# Side-chain preferences of a minibinder against an Apibacter YceI family protein

The target is a YceI family protein from Apibacter: MLTLSIIALTLSFQSCNNDSKEAKITNQAKQEAVSSKEANTYKVDTLASKITWEGGTLASKHLGTIILQSGELKLKDSKIESGSFTANMNTISTTDIPDPEKAKLLNNHLKNEDFFDVSKFPSSKFVITLVKPIESGEYNVELEGNLEVKGITKNLSVKANVKAEGDKVTLKTEKFTINRQEFNITYSNGEPQDKLIKDLLDISVDIVANKEAN

The starting design is a 94-residue minibinder: DFDFDFDLDLSDEQKEIARKLRLFFFGDSDDEEMNREYYKIVKKYFKIKKAGDEKALEKLLKELKKLLKKYNPDKSEKVDIIVFYFREELEKLQ

The two are predicted to dock like this:
Amino acid sequence: MLTLSIIALTLSFQSCNNDSKEAKITNQAKQEAVSSKEANTYKVDTLASKITWEGGTLASKHLGTIILQSGELKLKDSKIESGSFTANMNTISTTDIPDPEKAKLLNNHLKNEDFFDVSKFPSSKFVITLVKPIESGEYNVELEGNLEVKGITKNLSVKANVKAEGDKVTLKTEKFTINRQEFNITYSNGEPQDKLIKDLLDISVDIVANKEAN
Amino acid sequence: DFDFDFDLDLSDEQKEIARKLRLFFFGDSDDEEMNREYYKIVKKYFKIKKAGDEKALEKLLKELKKLLKKYNPDKSEKVDIIVFYFREELEKLQ
């Protein structure tokens, strides 16, 4: 019995520690992907889609969401050729703080000039620059795109699972990590061992898009 | 700062978190009075937390707000979020 308990604990502990801890490698912005004339346009359903984020401090972790403002995908033969997504940064909010007054403090902090500075930069955007198919595994595409946050654009790649079923397309990304410092979100700066607010932000995106009527 | 390692009955982890919070709130300041007052608040926090006295905690957080406004007047509009972080980080320590 003790050996079975140790093995179960080991597996559970190692699964919990298998989170991505490295930020995506970023490059300068690249040319946007262009779709063929035969591609169909699918418009993002902003009510069925969401951006999920995770950030933290030394002792605390917070989860939250951002609502998509708009977006589209262009597909030919059930394969993505191009697309873009725009997030409404005014909608950033935590989901894990039950006290509404405390949640308001953190939500307002995320929106102010120390963090996302939403009054000056009310949207963030991702525009696909290259689509690479993945032949097997959990994900079937790698989406290279220009990510704009706080007015700064960086090119990065995110794996996703894309399914086209009739007039509906779903796109679910891996959980991926960005470094807020690369986007000039520099609050709580200092040496890494002295920072209160962690640099790494984990993000996942769930898209539902519907075929645009002709 | 070894100069402000007061006669506190705190664990090494509690001292380290308190030091990082001090740097976050006030920067790397050598102001001895400010540092002394800050660590008095930290010591009171852990005593009040051990006792579970929520009214005393609210009173202590008001003292922290006053300290922040005294030594960081340019950030007076941000004291509520700073106190939020103080409470969040220290509540996780047992």

All structures and binding outcomes described here come from computed models of the complex rather than from measurement.

## The target loop from Thr57 to Ser60

The starting design is the first reference, and variant 1 applies K20R+E88K+E89R to it. In binder helix 1, Lys20 touches target Leu58, Asp194 and the Gln193 backbone. In helix 4, Glu88 hydrogen-bonds to target His62, and Glu89 to target Thr57 and the Ala59 backbone. The combination is predicted to be severely deleterious. No reliable pose emerges, plausibly because two hydrogen-bond acceptors become positively charged donors.

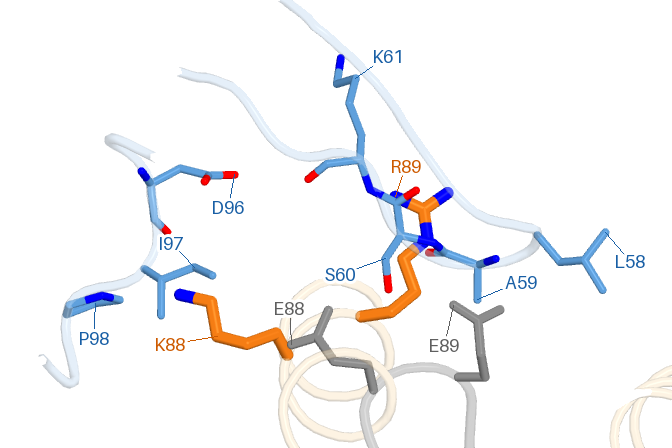
E89R and E88K overlaid on the reference pose near target Ala59 and Ser60, with old side chains gray, new ones orange and target residues blue. In every panel, a dashed line is a polar contact in that particular model; only those that persist from model to model count as bonds in the text.

Variant 2, K20R+E89N+K92A, changes binder Lys20 and Glu89 again, along with Lys92, which rests on target Ala59. It comes out ahead in the prediction and becomes the reference. In a shifted pose, Arg20 bonds to the backbone of target Lys195, Asn89 keeps the bond to target Thr57, and Ala92 still meets target Ala59. Shorter side chains may let helix 4 settle against this loop, although no mutation is isolated.

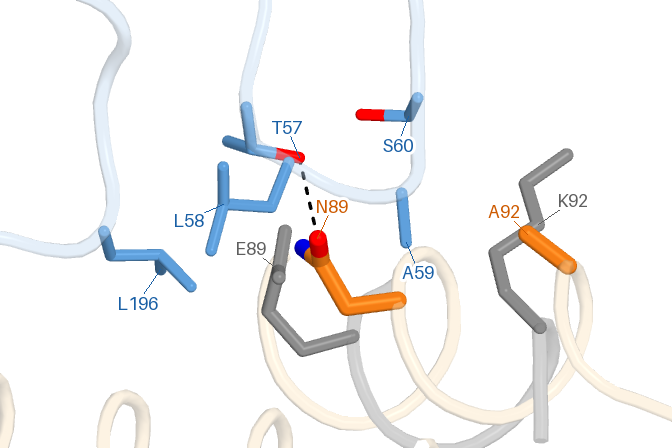
E89N and K92A beside target Thr57, Ala59 and Ser60.

## Binder helices 1 and 4 and their adjoining loops

Variant 3 is F25M+I81D. Binder Phe25 has no steady target contact, whereas Ile81 lies against Leu105 and His109 on a target helix. The prediction puts this pair far behind. Asp81 stays beside His109 and bonds to target Asn112, but loses Leu105 as the binder shifts. A carboxylate probably suits this partly nonpolar surface poorly.

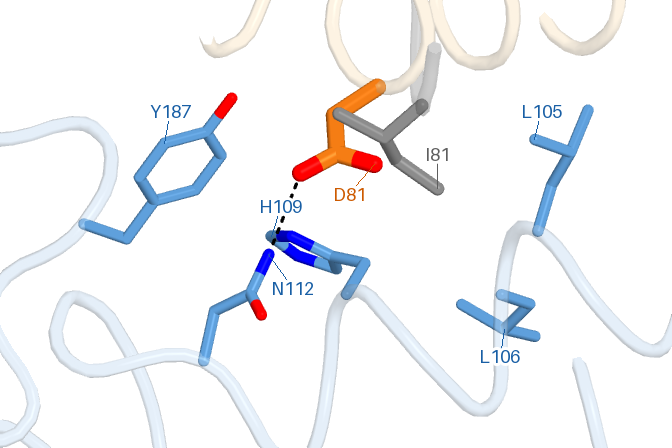
I81D among target Leu105, His109 and Asn112.

In variant 4, L23F+K75E+E88K, the original binder residues touch target Pro192, hydrogen-bond to target Ser188, and bond to target Ser60 and His62, respectively. The set is predicted to be very harmful, and the binder cannot be placed with confidence. E88K, shared with variant 1, is a suspect, but the charge reversal at position 75 could also contribute.

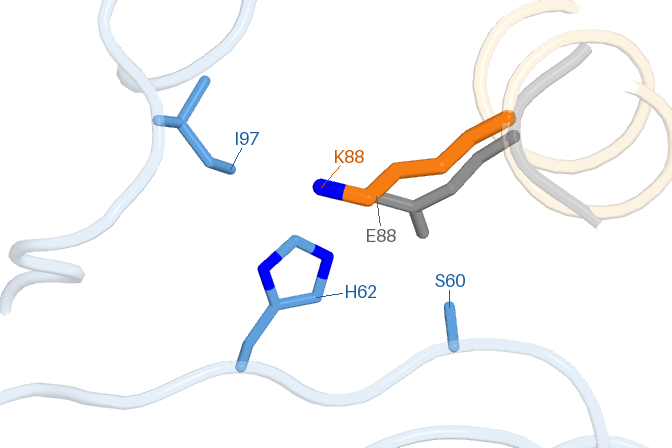
E88K superimposed on the reference pose near target Ser60 and His62.

Variant 5, R20K+D28N, restores lysine where binder Arg20 meets target Leu58 and Lys195, and alters Asp28, a binder loop residue touching target Pro192. It falls behind in the prediction. Lys20 keeps only Leu58, and Asn28 has no lasting partner. Arginine's branched tip may reach the target backbone more readily, though the loop mutation could share the cost.

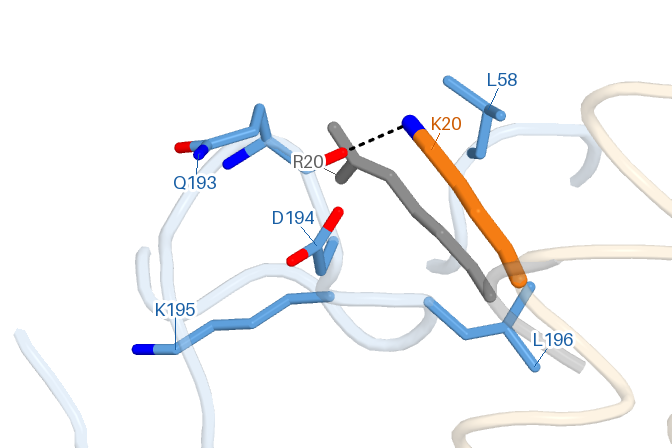
R20K near target Leu58 and Lys195.

Variant 6, I82F+E88D+Q94N, shortens binder Glu88, the partner of target Ser60 and His62, and replaces two residues without steady target contacts. A large deleterious effect is predicted, with no dependable pose. The contacts cannot identify the cause; one possibility is that the bulkier Phe82 disturbs the binder's own packing.

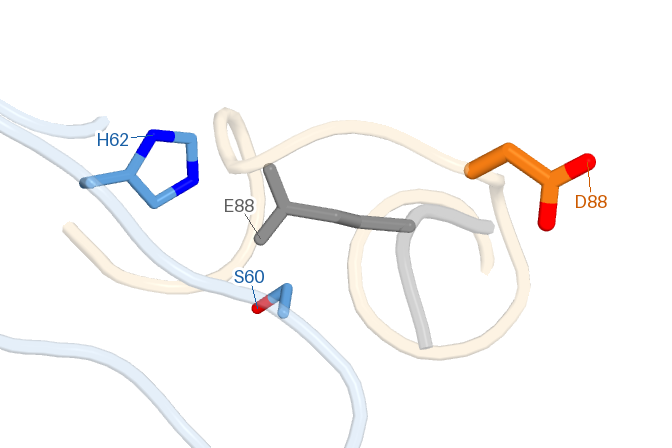
E88D laid onto the reference pose beside target Ser60 and His62.

Variant 7 introduces L21A+K75N+K78I. Binder Leu21 leans on target Leu196, while in the binder loop before helix 4, Lys75 bonds to target Ser188 and Lys78 pairs with target Glu113 and Asp114. This variant comes out far behind in the prediction and lacks a credible pose. Removing nonpolar bulk and a complementary charge together probably weakens separate parts of the interface.

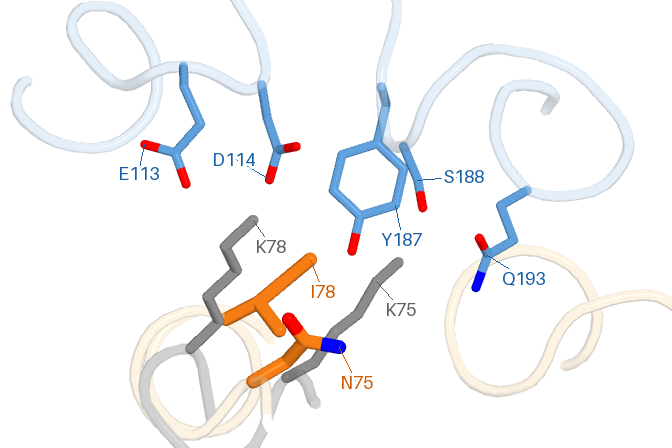
K78I and K75N overlaid on the reference pose near target Glu113, Asp114 and Ser188.

Variant 8, L23Q+F25V+K75E, replaces binder Leu23, which touches target Pro192, Phe25, which has no regular partner, and Lys75, which bonds to target Ser188. It is predicted to be strongly harmful. None of the new residues holds a contact, and the displaced helix 1 loses further packing on target Leu58 and Leu196. Glu75 again accompanies a large loss, perhaps because its charge is unsuitable, but it is not tested alone.

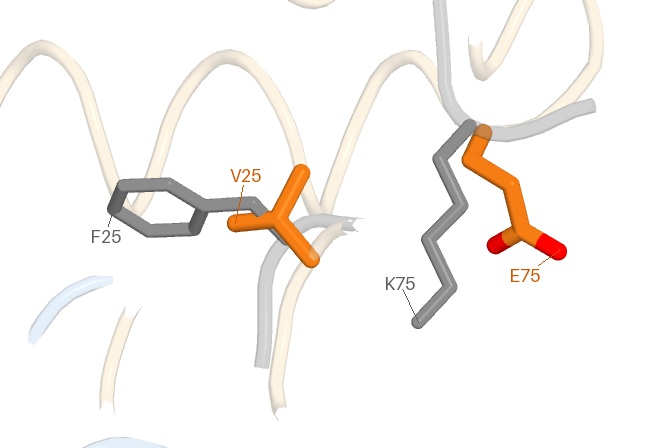
K75E and F25V, with the reference binder laid onto the new pose and no target residue close enough to draw.

Variant 9, R20E+F26Y, reverses the charge of binder Arg20, beside target Leu58 and Lys195, and adds a hydroxyl to Phe26, which lacks steady target contact. The predicted outcome is highly deleterious. Glu20 only grazes target Lys195 and Leu196, as Tyr26 does target Gln193. Glutamate cannot donate a hydrogen bond as arginine does, and nearby target Asp194 may repel it.

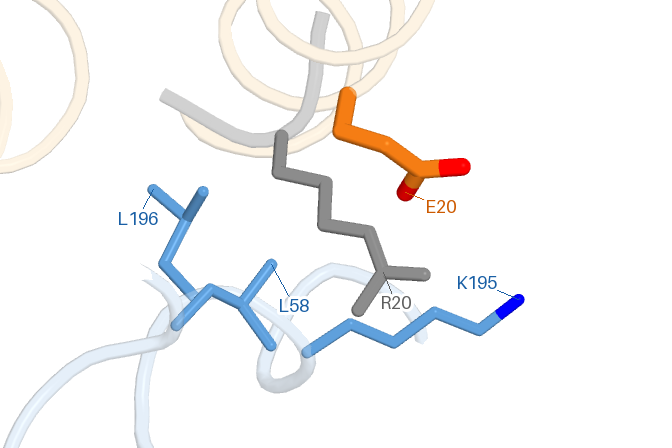
R20E beside target Leu58, Lys195 and Leu196.

## Polar and nonpolar contacts across the helical face

Variant 10 combines D80N+E88K in binder helix 4, where Asp80 touches target Leu105 and Glu88 bonds to target Ser60 and His62. In the prediction it trails the reference by a wide margin. As with both earlier Lys88 variants, no convincing pose forms, suggesting that this site disfavors a long, positive side chain.

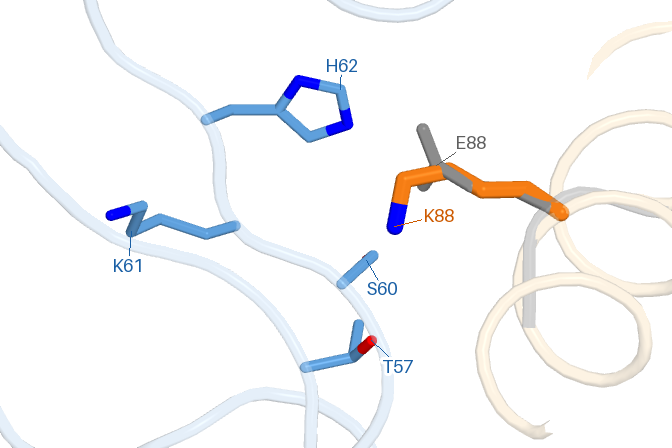
E88K placed on the reference pose near target Thr57, Ser60 and His62.

Variant 11, L23F+N89D, enlarges binder Leu23 beside target Pro192 and puts a charge on binder Asn89, which contacts target Thr57 and Ala59. The pair is predicted to be harmful. Asp89 adds a bond to target Ser60 and Phe23 meets target Asp194, but the pose moves, separating binder Tyr85 from target Leu196. The new contacts may not repay the lost packing.

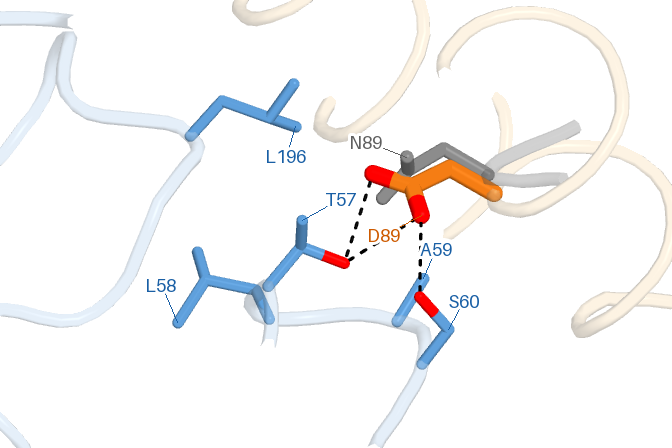
N89D among target Thr57, Ala59 and Ser60.

Variant 12 is I17Q+F84L+Y85A. Binder Ile17 touches target Leu58, and Phe84 covers target Lys102 and Leu106. Binder Tyr85 sits among target Thr57, His109 and Leu196, hydrogen-bonding to the histidine. The predicted harm is large, and no trustworthy pose remains. Losing both aromatic rings probably hollows out the interface, although the polar Gln17 may add to the damage.

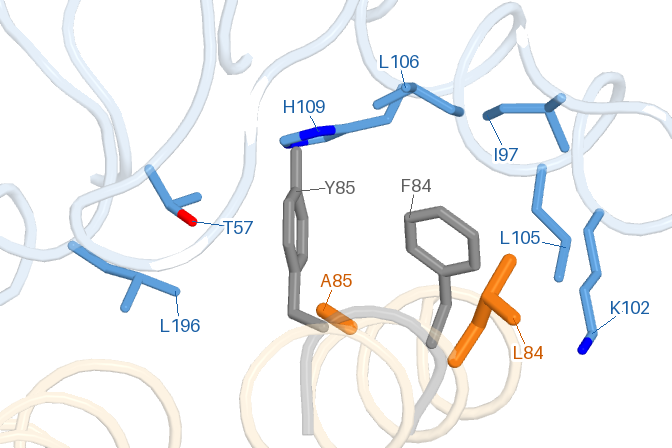
Y85A and F84L overlaid on the reference pose near target Lys102, Leu106, His109 and Leu196.

Variant 13, L21M+I82V, alters binder Leu21, which contacts target Leu196, and Ile82, which has no steady partner on the target. It comes out behind in the prediction. Met21 still reaches Leu196 and Val82 stays out of contact, while binder Phe24 loses a backbone bond to target Tyr187. These small differences do not clearly explain the result.

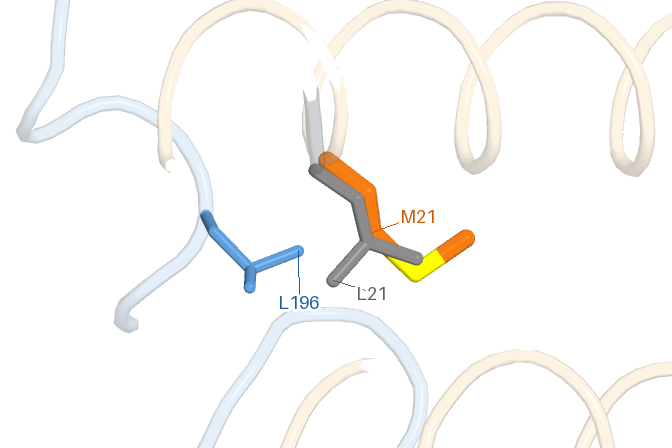
L21M next to target Leu196.

## Helix 4 opposite target Lys102 and His62

Variant 14 carries R87E+L93V. Binder Arg87 lies near target Lys102, also positive, and binder Leu93 makes no consistent target contact. The pair is predicted to be beneficial, and both mutations pass into the reference. Glu87 only brushes Lys102, and Val93 scarcely meets target Ala59, while binder Arg19 regains a salt bridge to target Asp194. Relief of charge repulsion is a plausible explanation, though the two mutations are not separated.

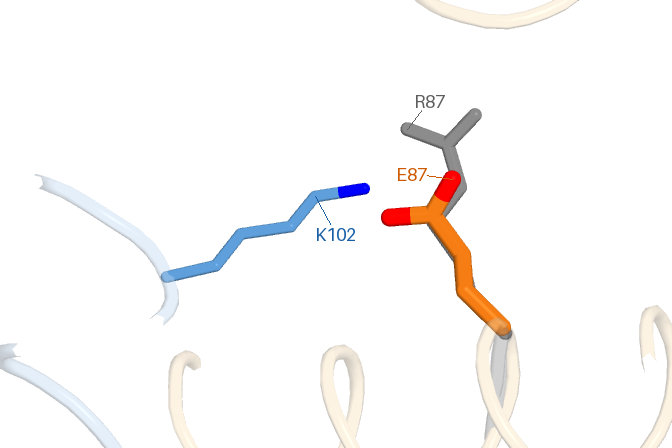
R87E opposite target Lys102.

In variant 15, D80Q+E87D+E88L, binder Asp80 and Glu87 start in marginal contact with target Leu105 and Lys102, and binder Glu88 bonds to target Ser60 and His62. The predicted effect is deleterious. Gln80 rests on Leu105 and Asp87 forms a salt bridge with Lys102, but Leu88 merely lies against His62. Losing the hydrogen bonds at position 88 may outweigh those gains.

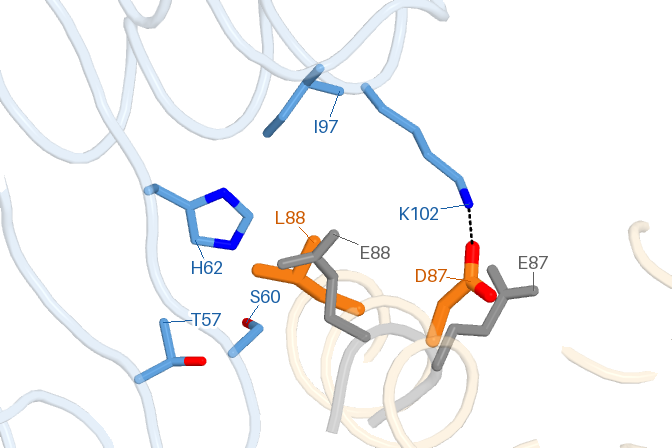
E88L and E87D near target Ser60, His62 and Lys102.

Variant 16, I17N+I81T+E88K, replaces binder Ile17, now against target Ala59, Ile81, against target Leu105 and His109, and Glu88, bonded to target Ser60 and His62. It lands far behind in the prediction, without a reliable pose. Lys88 repeats its earlier pattern, and exchanging two isoleucines for polar residues probably compounds the loss.

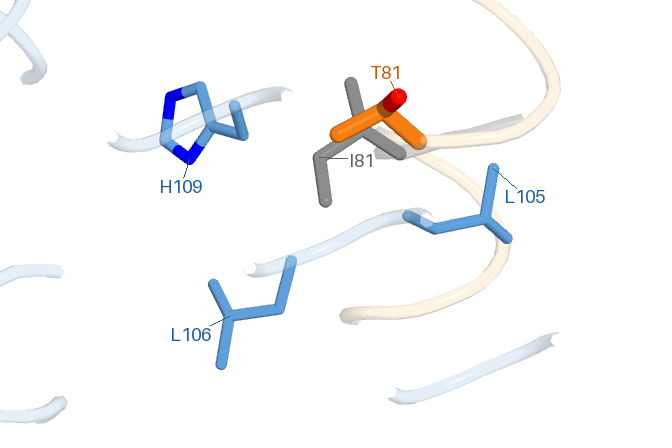
I81T superimposed on the reference pose near target Leu105, Leu106 and His109.

Variant 17 is L64F+E88D. Leu64, in binder helix 3, has no steady target contact, while binder Glu88 bonds to target Ser60 and His62. The combination is predicted to be helpful and is retained. Asp88 preserves those bonds and also nestles against His62, and binder Tyr85 gains target Leu106 and Leu196. The shorter acid may draw helix 4 closer, though Phe64, still out of contact, could act through the fold. The loss in variant 6 thus probably reflects its other mutations or its different background.

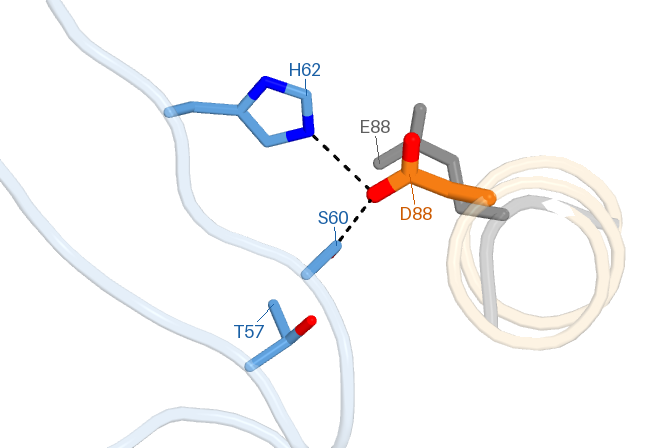
E88D beside target Thr57, Ser60 and His62.

## The interface as a whole

Variant 17 is the best design overall and comes out far ahead of the start in the prediction, carrying K20R+L64F+R87E+E88D+E89N+K92A+L93V.

Its sequence is: DFDFDFDLDLSDEQKEIARRLRLFFFGDSDDEEMNREYYKIVKKYFKIKKAGDEKALEKLLKEFKKLLKKYNPDKSEKVDIIVFYFEDNLEAVQ

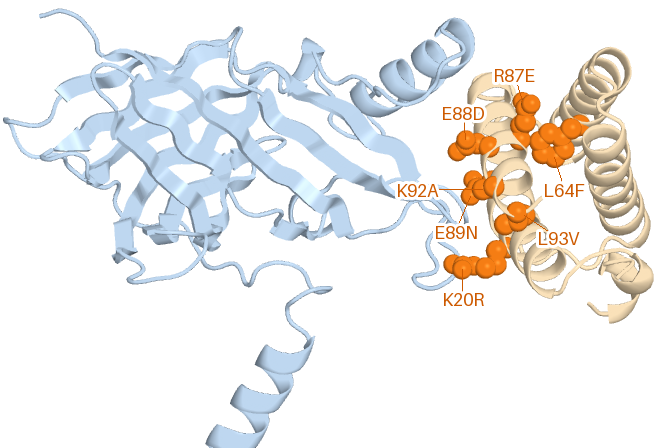
The final complex, with the target pale blue, the binder pale orange and side chains that differ from the start as orange spheres.

The predictions favor a nonpolar center on binder helix 4, with Ile81 and the aromatic Phe84 and Tyr85 covering the target helix from Lys102 to His109. Tyr85 also hydrogen-bonds to target His109 and reaches target Thr57 and Leu196. On binder helix 1, hydrophobic Ile17 and Leu21 cover target Leu58, and Phe24 meets target Tyr187 and Leu196.

Around this center, the favored binder has a short acid at position 88 for target Ser60 and His62, a neutral amide at 89 for target Thr57 and the adjacent backbone, and a small residue at 92 against target Ala59. It offers an acid at 87 to target Lys102 and a lysine at 78 to target Asp114, and it keeps Arg20 and Lys75.

The predictions disfavor lysine or leucine at binder position 88, acids at 20 and 75, polar residues at 17 and 81, and removal of the rings at 84 and 85. Because every variant combines mutations, these preferences remain inferences, and the most consistently supported is to avoid lysine at position 88.